Engineer: What surface of the target does this binder cover? The target is a MarR family transcriptional regulator from an Actinomycetes bacterium, and the design is a 71-residue minibinder.

Target sequence: MATAPNSSSDEEFDTAARLRTAVTRLHRRLRQQSLGGLSPGQASTLAMIARLGAPTLGALAKAEQIQPPSMTRLIAGMEETGLVSRAVEEQDRRISRVSLTTKGRRELERVRTMKTAYLVERLSGLSLAEKSKALELVELLERIEEDQ

Starting binder: GKEEKKEEIKLLKQFLKVAIKLYFALDDAAKEFAKAGDEKRAKRMRKHRDFVNSQMIETIKEIKELQEQLQ

This is the structural model for those sequences.
Amino acid sequence: MATAPNSSSDEEFDTAARLRTAVTRLHRRLRQQSLGGLSPGQASTLAMIARLGAPTLGALAKAEQIQPPSMTRLIAGMEETGLVSRAVEEQDRRISRVSLTTKGRRELERVRTMKTAYLVERLSGLSLAEKSKALELVELLERIEEDQ
Amino acid sequence: GKEEKKEEIKLLKQFLKVAIKLYFALDDAAKEFAKAGDEKRAKRMRKHRDFVNSQMIETIKEIKELQEQLQ
Repeated sequence: MATAPNSSSDEEFDTAARLRTAVTRLHRRLRQQSLGGLSPGQASTLAMIARLGAPTLGALAKAEQIQPPSMTRLIAGMEETGLVSRAVEEQDRRISRVSLTTKGRRELERVRTMKTAYLVERLSGLSLAEKSKALELVELLERIEEDQ
Repeated sequence: GKEEKKEEIKLLKQFLKVAIKLYFALDDAAKEFAKAGDEKRAKRMRKHRDFVNSQMIETIKEIKELQEQLQ
């Protein structure tokens, strides 16, 4: 029995398992870089509102893959702290849209700066060759995400 | 409340510490790219540096306002 096909499949499986572990650990470390004022859910929601451009609550709940009552509750809390605002559509008052306030956008950018600063510090100890490999890895990860 | 403002100041000061380190890292990177003749990347690093600087200015202003409210 030749082992070459099983060898290649074993290497591919091992690579995938190690990639999963490494990405999971890095994500956990990035999440820990947030300021204590925003939960991971709040930061994710602010980023999604910025991307979608004043989405409805329904669109936002769908994008974040959580139940509408949970999204309503999250948005209410964020509105209370001045991170977002709601506006009812003039032509259909059953529809409300959510926008970032100036404070909400500022807090989102601070979280992004904190996470970027963490990675910059971690990357600063790498050689030029290692930094080049890191860029290649980033490009590969972005390609994998595009195939959704 | 007074304790909430003190906690907010603490968090903003923590942000400043991180932002200051990032500012100098971006400035150093810009200098290295300029030395290598890669002015495009040098300019991009300066743009990021300047954005971080604007965040620091806003944050310092916020801290001062909160401190005055505690006086």

Analyst: It covers a helical stretch that mixes charged and nonpolar side chains, along with a nearby loop. All structures and binding outcomes here are computed, not measured.

From the binder's first helix, L11 meets target loop residue G36, while L12, F15, V18 and L22 lie along target R110, T113, M114, A117 and V120. Binder K21 pairs with target E121. From the second helix, F51, Q55, E58, T59 and E62 face target R106, E109, R110 and T113. This design is our baseline until another scores above it.

Engineer: What happens with L22A in the first helix?

Analyst: It is predicted to weaken binding. The leucine rests against target A117 and V120, a small nonpolar patch. The alanine design has no reliable bound structure, so I can only infer that a methyl group is too short to cover that patch.

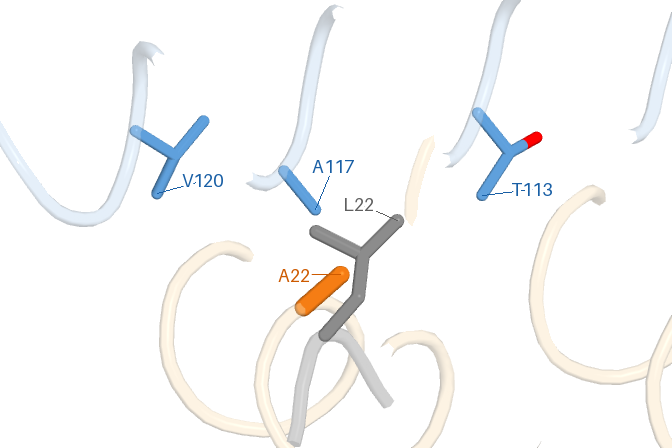
L22A, with the old side chain in gray, the new one in orange, and target T113, A117 and V120 in blue. Each close-up shows one of several predicted models, with close polar atoms joined by dashes; only those that persist from model to model count as bonds in the text.

Engineer: And E62A, on the second helix?

Analyst: That substitution is predicted to be harmless, with no gain, so E62 stays. The glutamate forms salt bridges with target R106 and R110, while alanine makes no lasting contact. E62 also sits near the target's negative E107, and relief of that repulsion may offset the lost bridges.

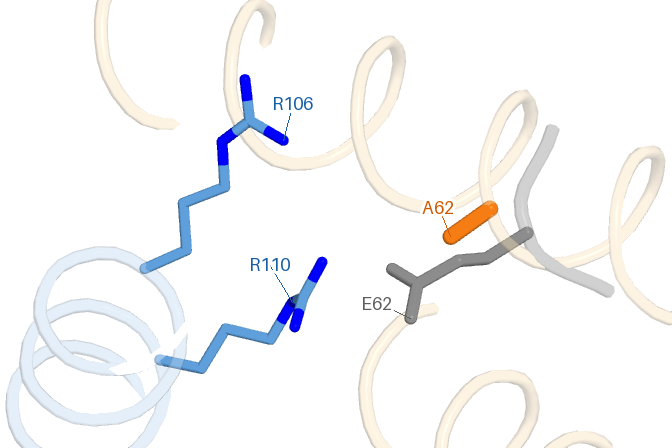
E62A beside target R106 and R110.

Engineer: How does F15M fare?

Analyst: It scores far below the baseline. The ring of F15, on the first helix, lies against target R110, T113 and M114, and with methionine the binder cannot be placed with confidence. A flexible chain may be a poor replacement for a broad, rigid ring, even though both are nonpolar.

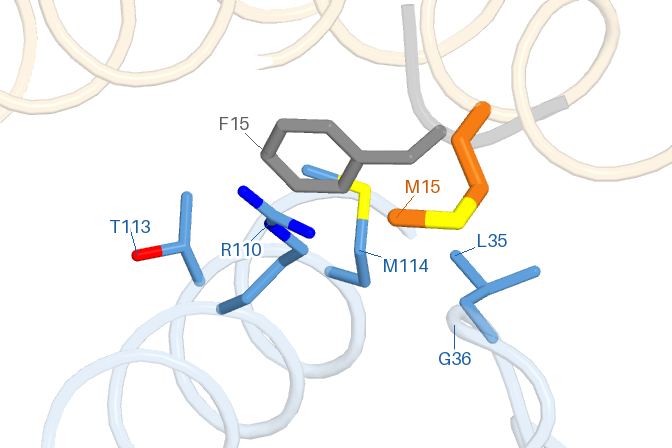
F15M with target L35, G36, R110, T113 and M114.

Engineer: What about F15Y at the same position?

Analyst: F15Y is predicted to impair binding. No dependable binding arrangement emerges, so its contacts with target R110, T113 and M114 are unknown. Tyrosine adds only a hydroxyl, which suggests that the extra bulk or polarity is unwelcome.

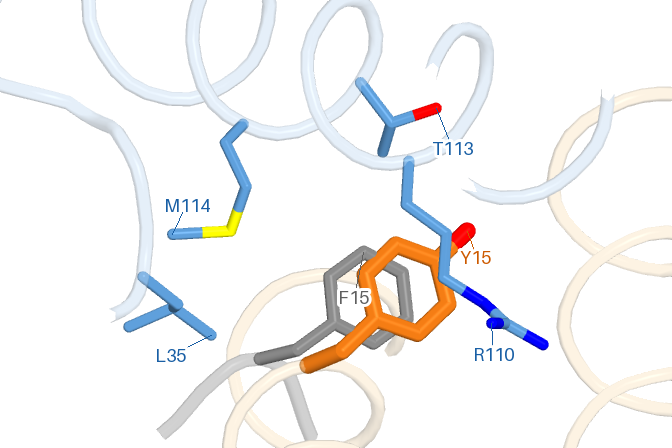
F15Y among target L35, R110, T113 and M114.

Engineer: One turn earlier, what does L12V do?

Analyst: It scores below the baseline. Leucine sits against target R110, whereas valine only grazes it. The shorter side chain probably lacks the reach, and valine is also less suited to a helix.

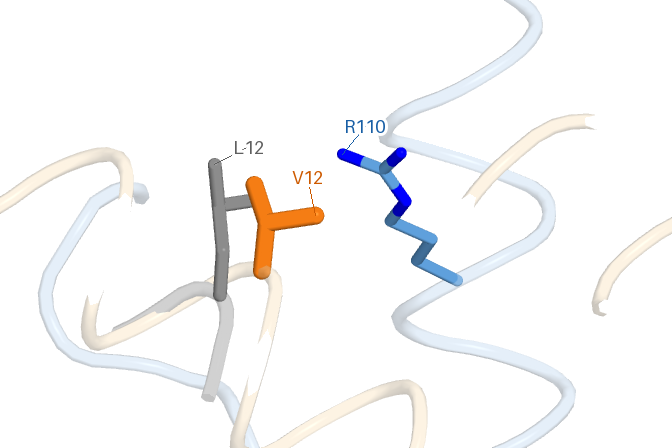
L12V next to target R110.

Engineer: What comes of F51Y in the second helix?

Analyst: Predicted binding is about unchanged, and F51 stays. Phenylalanine leans on target E109, and tyrosine forms a hydrogen bond to it instead. The two interactions seem to be of similar worth, perhaps because water competes for the hydrogen bond.

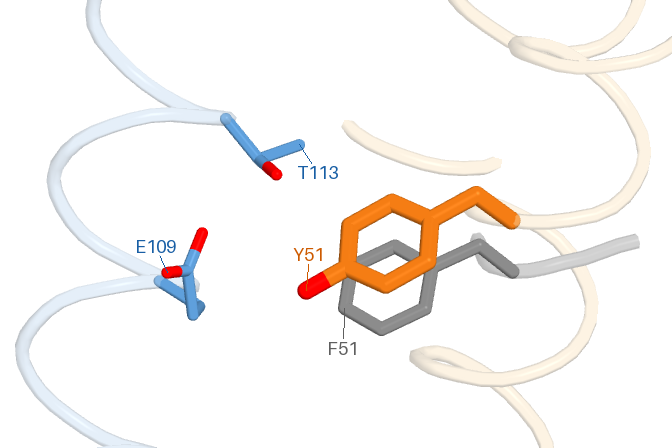
F51Y with target E109 and T113.

Engineer: And I60T, further along that helix?

Analyst: I60T is predicted to improve binding, and this design becomes the baseline. Neither isoleucine nor the smaller, more polar threonine is in steady contact with the target, so the contacts don't explain the gain.

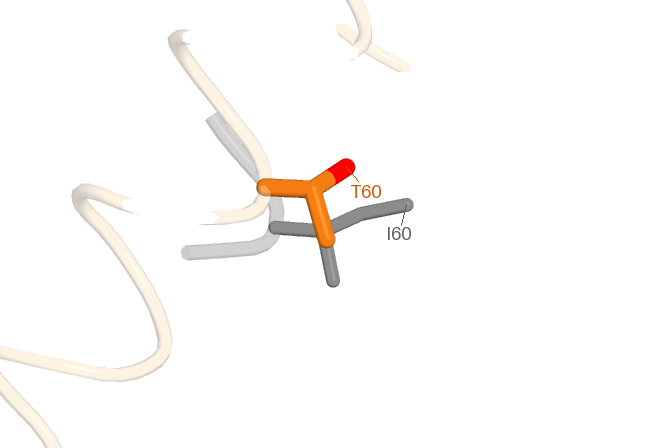
I60T, with no target residue near enough to draw.

Engineer: With T60 in place, how does F15Y compare?

Analyst: It scores far below the new baseline. Phenylalanine still lies against target R110, T113 and M114, while the tyrosine design has no trustworthy placement. Again, the hydroxyl appears to be poorly tolerated.

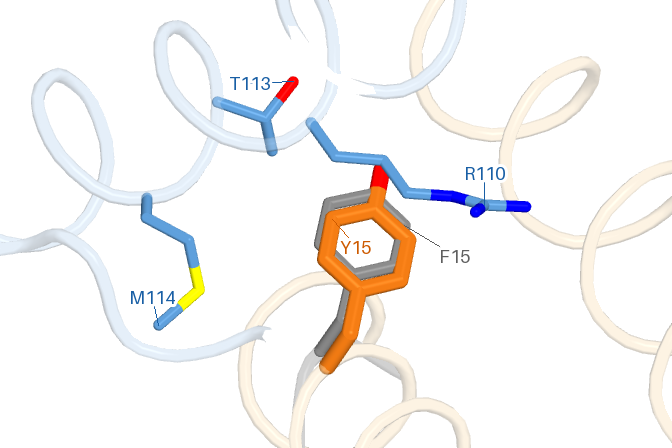
F15Y near target R110, T113 and M114.

Engineer: What if F15M and L22V come together?

Analyst: The pair is predicted to be very harmful. It alters both the ring facing target R110, T113 and M114 and the leucine facing A117 and V120, and no convincing complex results. F15M alone scores poorly in the starting design, but the share due to L22V can't be separated.

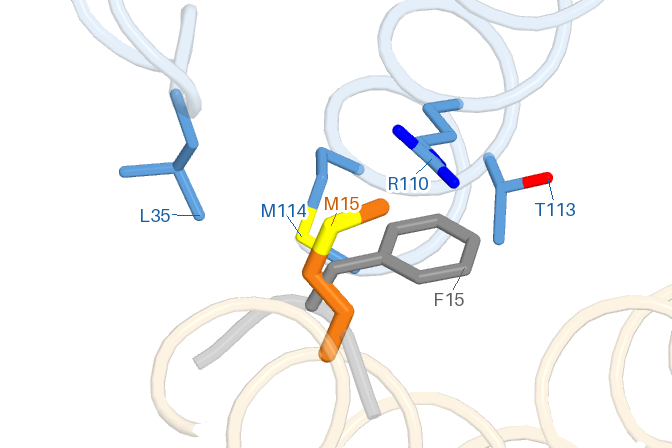
F15M from the paired design, with target L35, R110, T113 and M114.

Engineer: How about V52S in the second helix?

Analyst: V52S is predicted to weaken binding. Neither residue holds a contact with the target, but nearby binder Q55 loses its hydrogen bond to the backbone of target E109. Valine may help position this part of the helix in a way that small, polar serine does not.

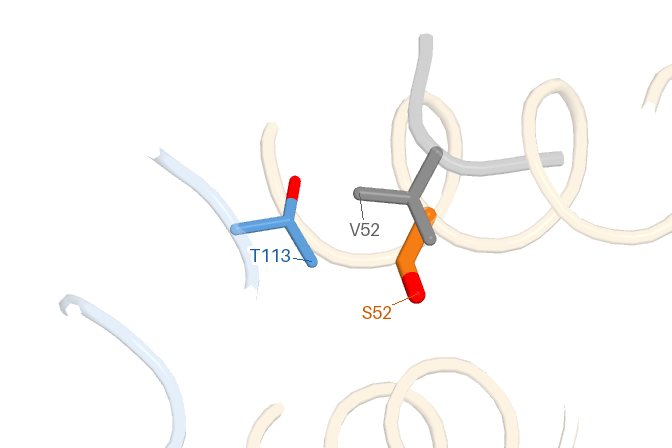
V52S and target T113.

Engineer: What do K35A and K61E do as a pair?

Analyst: Together they are predicted to strengthen binding, and both join I60T in the baseline. Position 35 is on the first helix and 61 on the second, and neither engages the target before or after. A more negative binder might suit the arginines on this target surface, but that is conjecture, and neither substitution can be credited alone.

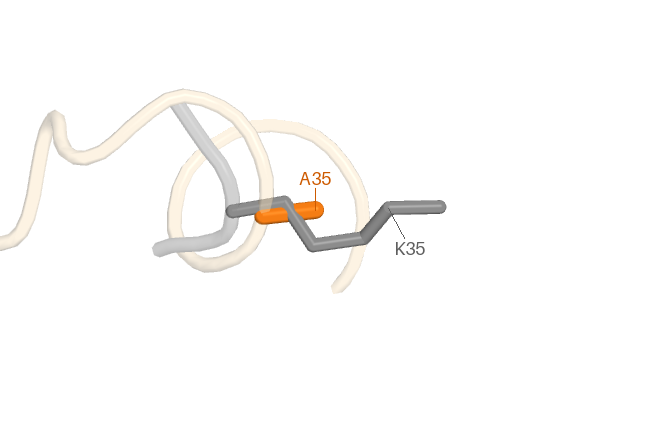
K35A, with no target residue within drawing range.

Engineer: Back on the first helix, what about K21R?

Analyst: It scores about level with the baseline, which keeps K21. Lysine and arginine both form a salt bridge with target E121, so the positive charge seems to matter more than the group carrying it.

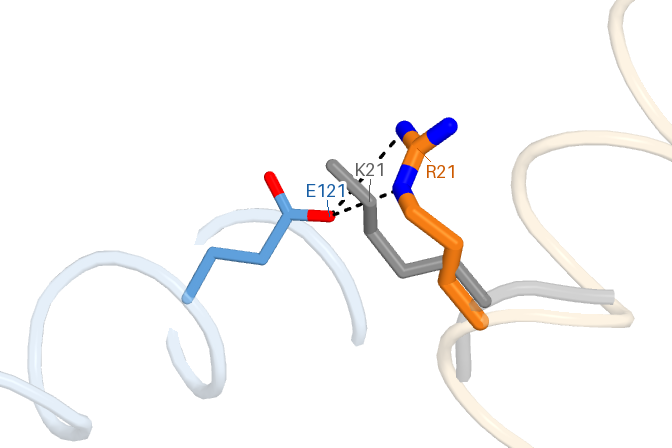
K21R facing target E121.

Engineer: How does F15Y do on this baseline?

Analyst: It is predicted to impair binding severely. Here tyrosine does settle against target R110, T113 and M114, just as phenylalanine does, so the list of partners doesn't account for the drop. One possibility is the cost of partly burying a hydroxyl without a hydrogen-bond partner.

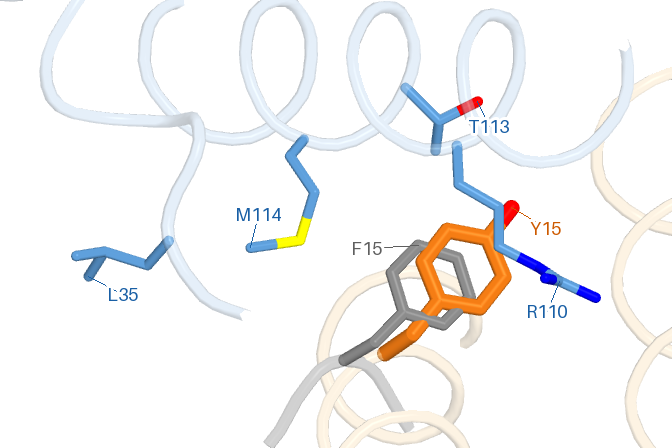
F15Y alongside target L35, R110, T113 and M114.

Engineer: And F15E?

Analyst: That design scores far below the baseline and has no reliable bound structure. Glutamate could in principle pair with target R110, but it removes the ring from T113 and M114 and puts a charge where nonpolar packing appears to be needed.

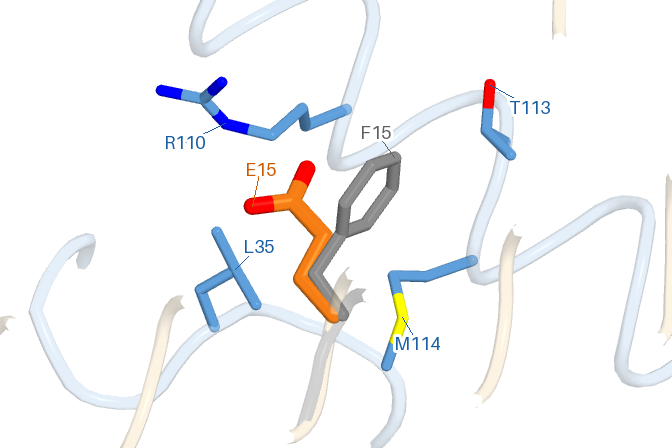
F15E laid onto the earlier design's pose, with target L35, R110, T113 and M114.

Engineer: What is the result of K21T with E62L?

Analyst: The combination is predicted to weaken binding greatly. Threonine loses the salt bridge to target E121, and leucine gives up those to R106 and R110, merely brushing R110. Since E62A is tolerated in the starting design, losing K21 is a plausible cause, but leucine itself or the combined loss could also be responsible.

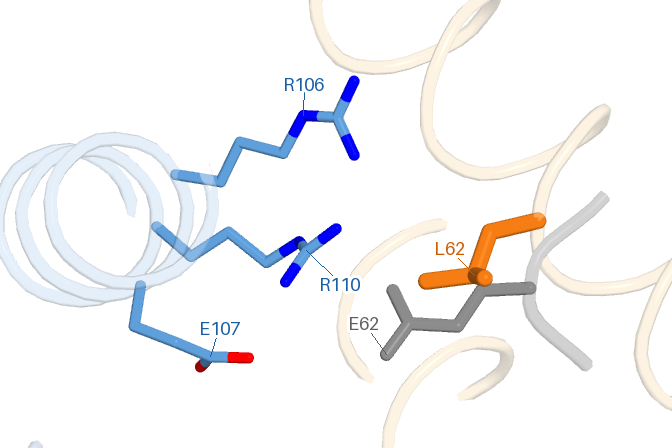
E62L with target R106, E107 and R110.

Engineer: And R41N with E62P, both on the second helix?

Analyst: This design scores below the baseline. Asparagine loses the arginine's faint contact with target L135, and proline loses the bridges to R106 and R110, although binder Q55 gains packing against target T113. Proline may also disturb the helix, since it lacks a backbone amide hydrogen, but the two substitutions can't be disentangled.

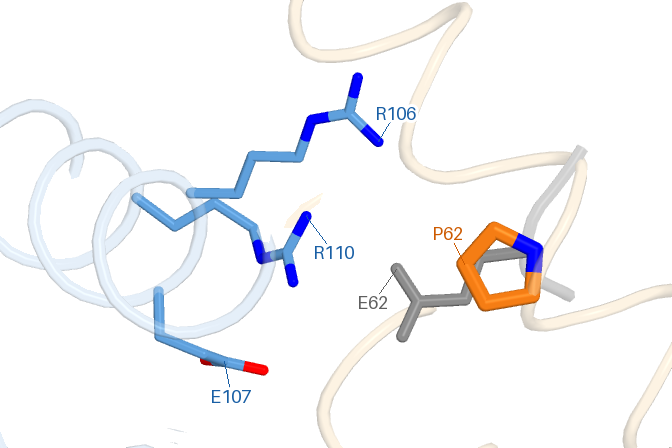
E62P near target R106, E107 and R110.

Engineer: What does L11N do, opposite the target's loop?

Analyst: It is predicted to be helpful, and the baseline takes it on. Leucine simply rests on target G36, while asparagine keeps that contact and adds a hydrogen bond to the G36 backbone. Glycine leaves its backbone accessible, which probably suits a short polar partner. Binder E8 also gains a salt bridge with target K103, and this may contribute.

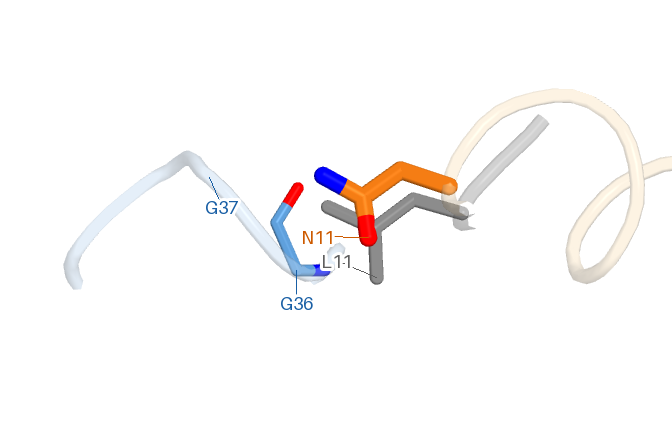
L11N beside target G36 and G37.

Engineer: From there, how do N11F and E58P fare?

Analyst: They are predicted to impair binding. Phenylalanine spreads over target S34, L35, G36 and M114, but the backbone hydrogen bond disappears, as does the bridge from binder E8 to target K103. On the second helix, E58 only skims target R106 and R110, while proline sits against R106. The lost polar contacts, helix strain from proline, or both may outweigh the added packing.

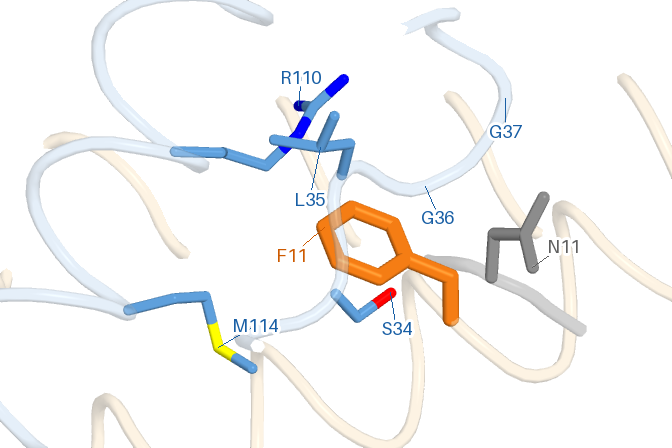
N11F with target S34, L35, G36, G37, R110 and M114.

Engineer: Which design is best overall?

Analyst: The one carrying L11N, K35A, I60T and K61E. It scores far above the starting design, and its interface is predicted with confidence.

Final binder: GKEEKKEEIKNLKQFLKVAIKLYFALDDAAKEFAAAGDEKRAKRMRKHRDFVNSQMIETTEEIKELQEQLQ

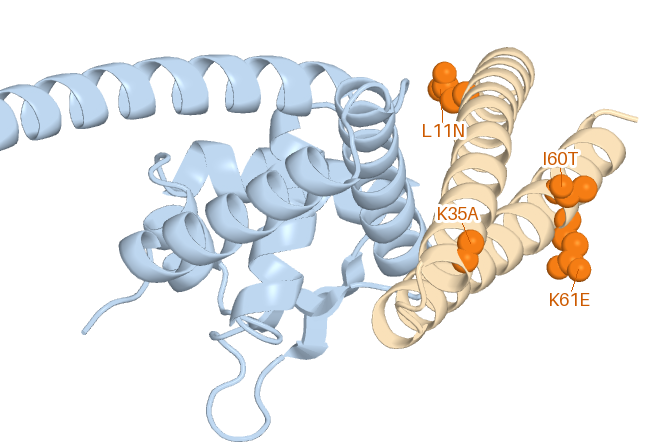
The whole final complex, with the target in pale blue, the binder in pale orange and the side chains that differ from the start as orange spheres.

Engineer: So what does this target want from a binder?

Analyst: The predictions favor a nonpolar ridge on the binder's first helix. Its center is F15, against target L35, R110, T113 and M114. Leucines belong at 12, reaching target R110, and at 22, covering A117 and V120, while binder V18 meets M114.

Around that ridge they favor polar partners: asparagine at 11 for the target's G36 backbone, E8 for target K103, and lysine or arginine at 21 for target E121. On the second helix, Q55 hydrogen-bonds to target E109 and T113, and T59 to R110, although E8, V18, Q55 and T59 are not themselves varied. Position 51 accepts phenylalanine or tyrosine, and 62 tolerates alanine.

They argue against methionine, tyrosine or glutamate at 15, shorter side chains at 12 and 22, and serine at 52. Helix prolines and loss of the charge at 21 also look risky, though only from paired substitutions. Positions that don't touch the target matter too, with T60 and the pair A35 and E61 favored for reasons the contacts leave open.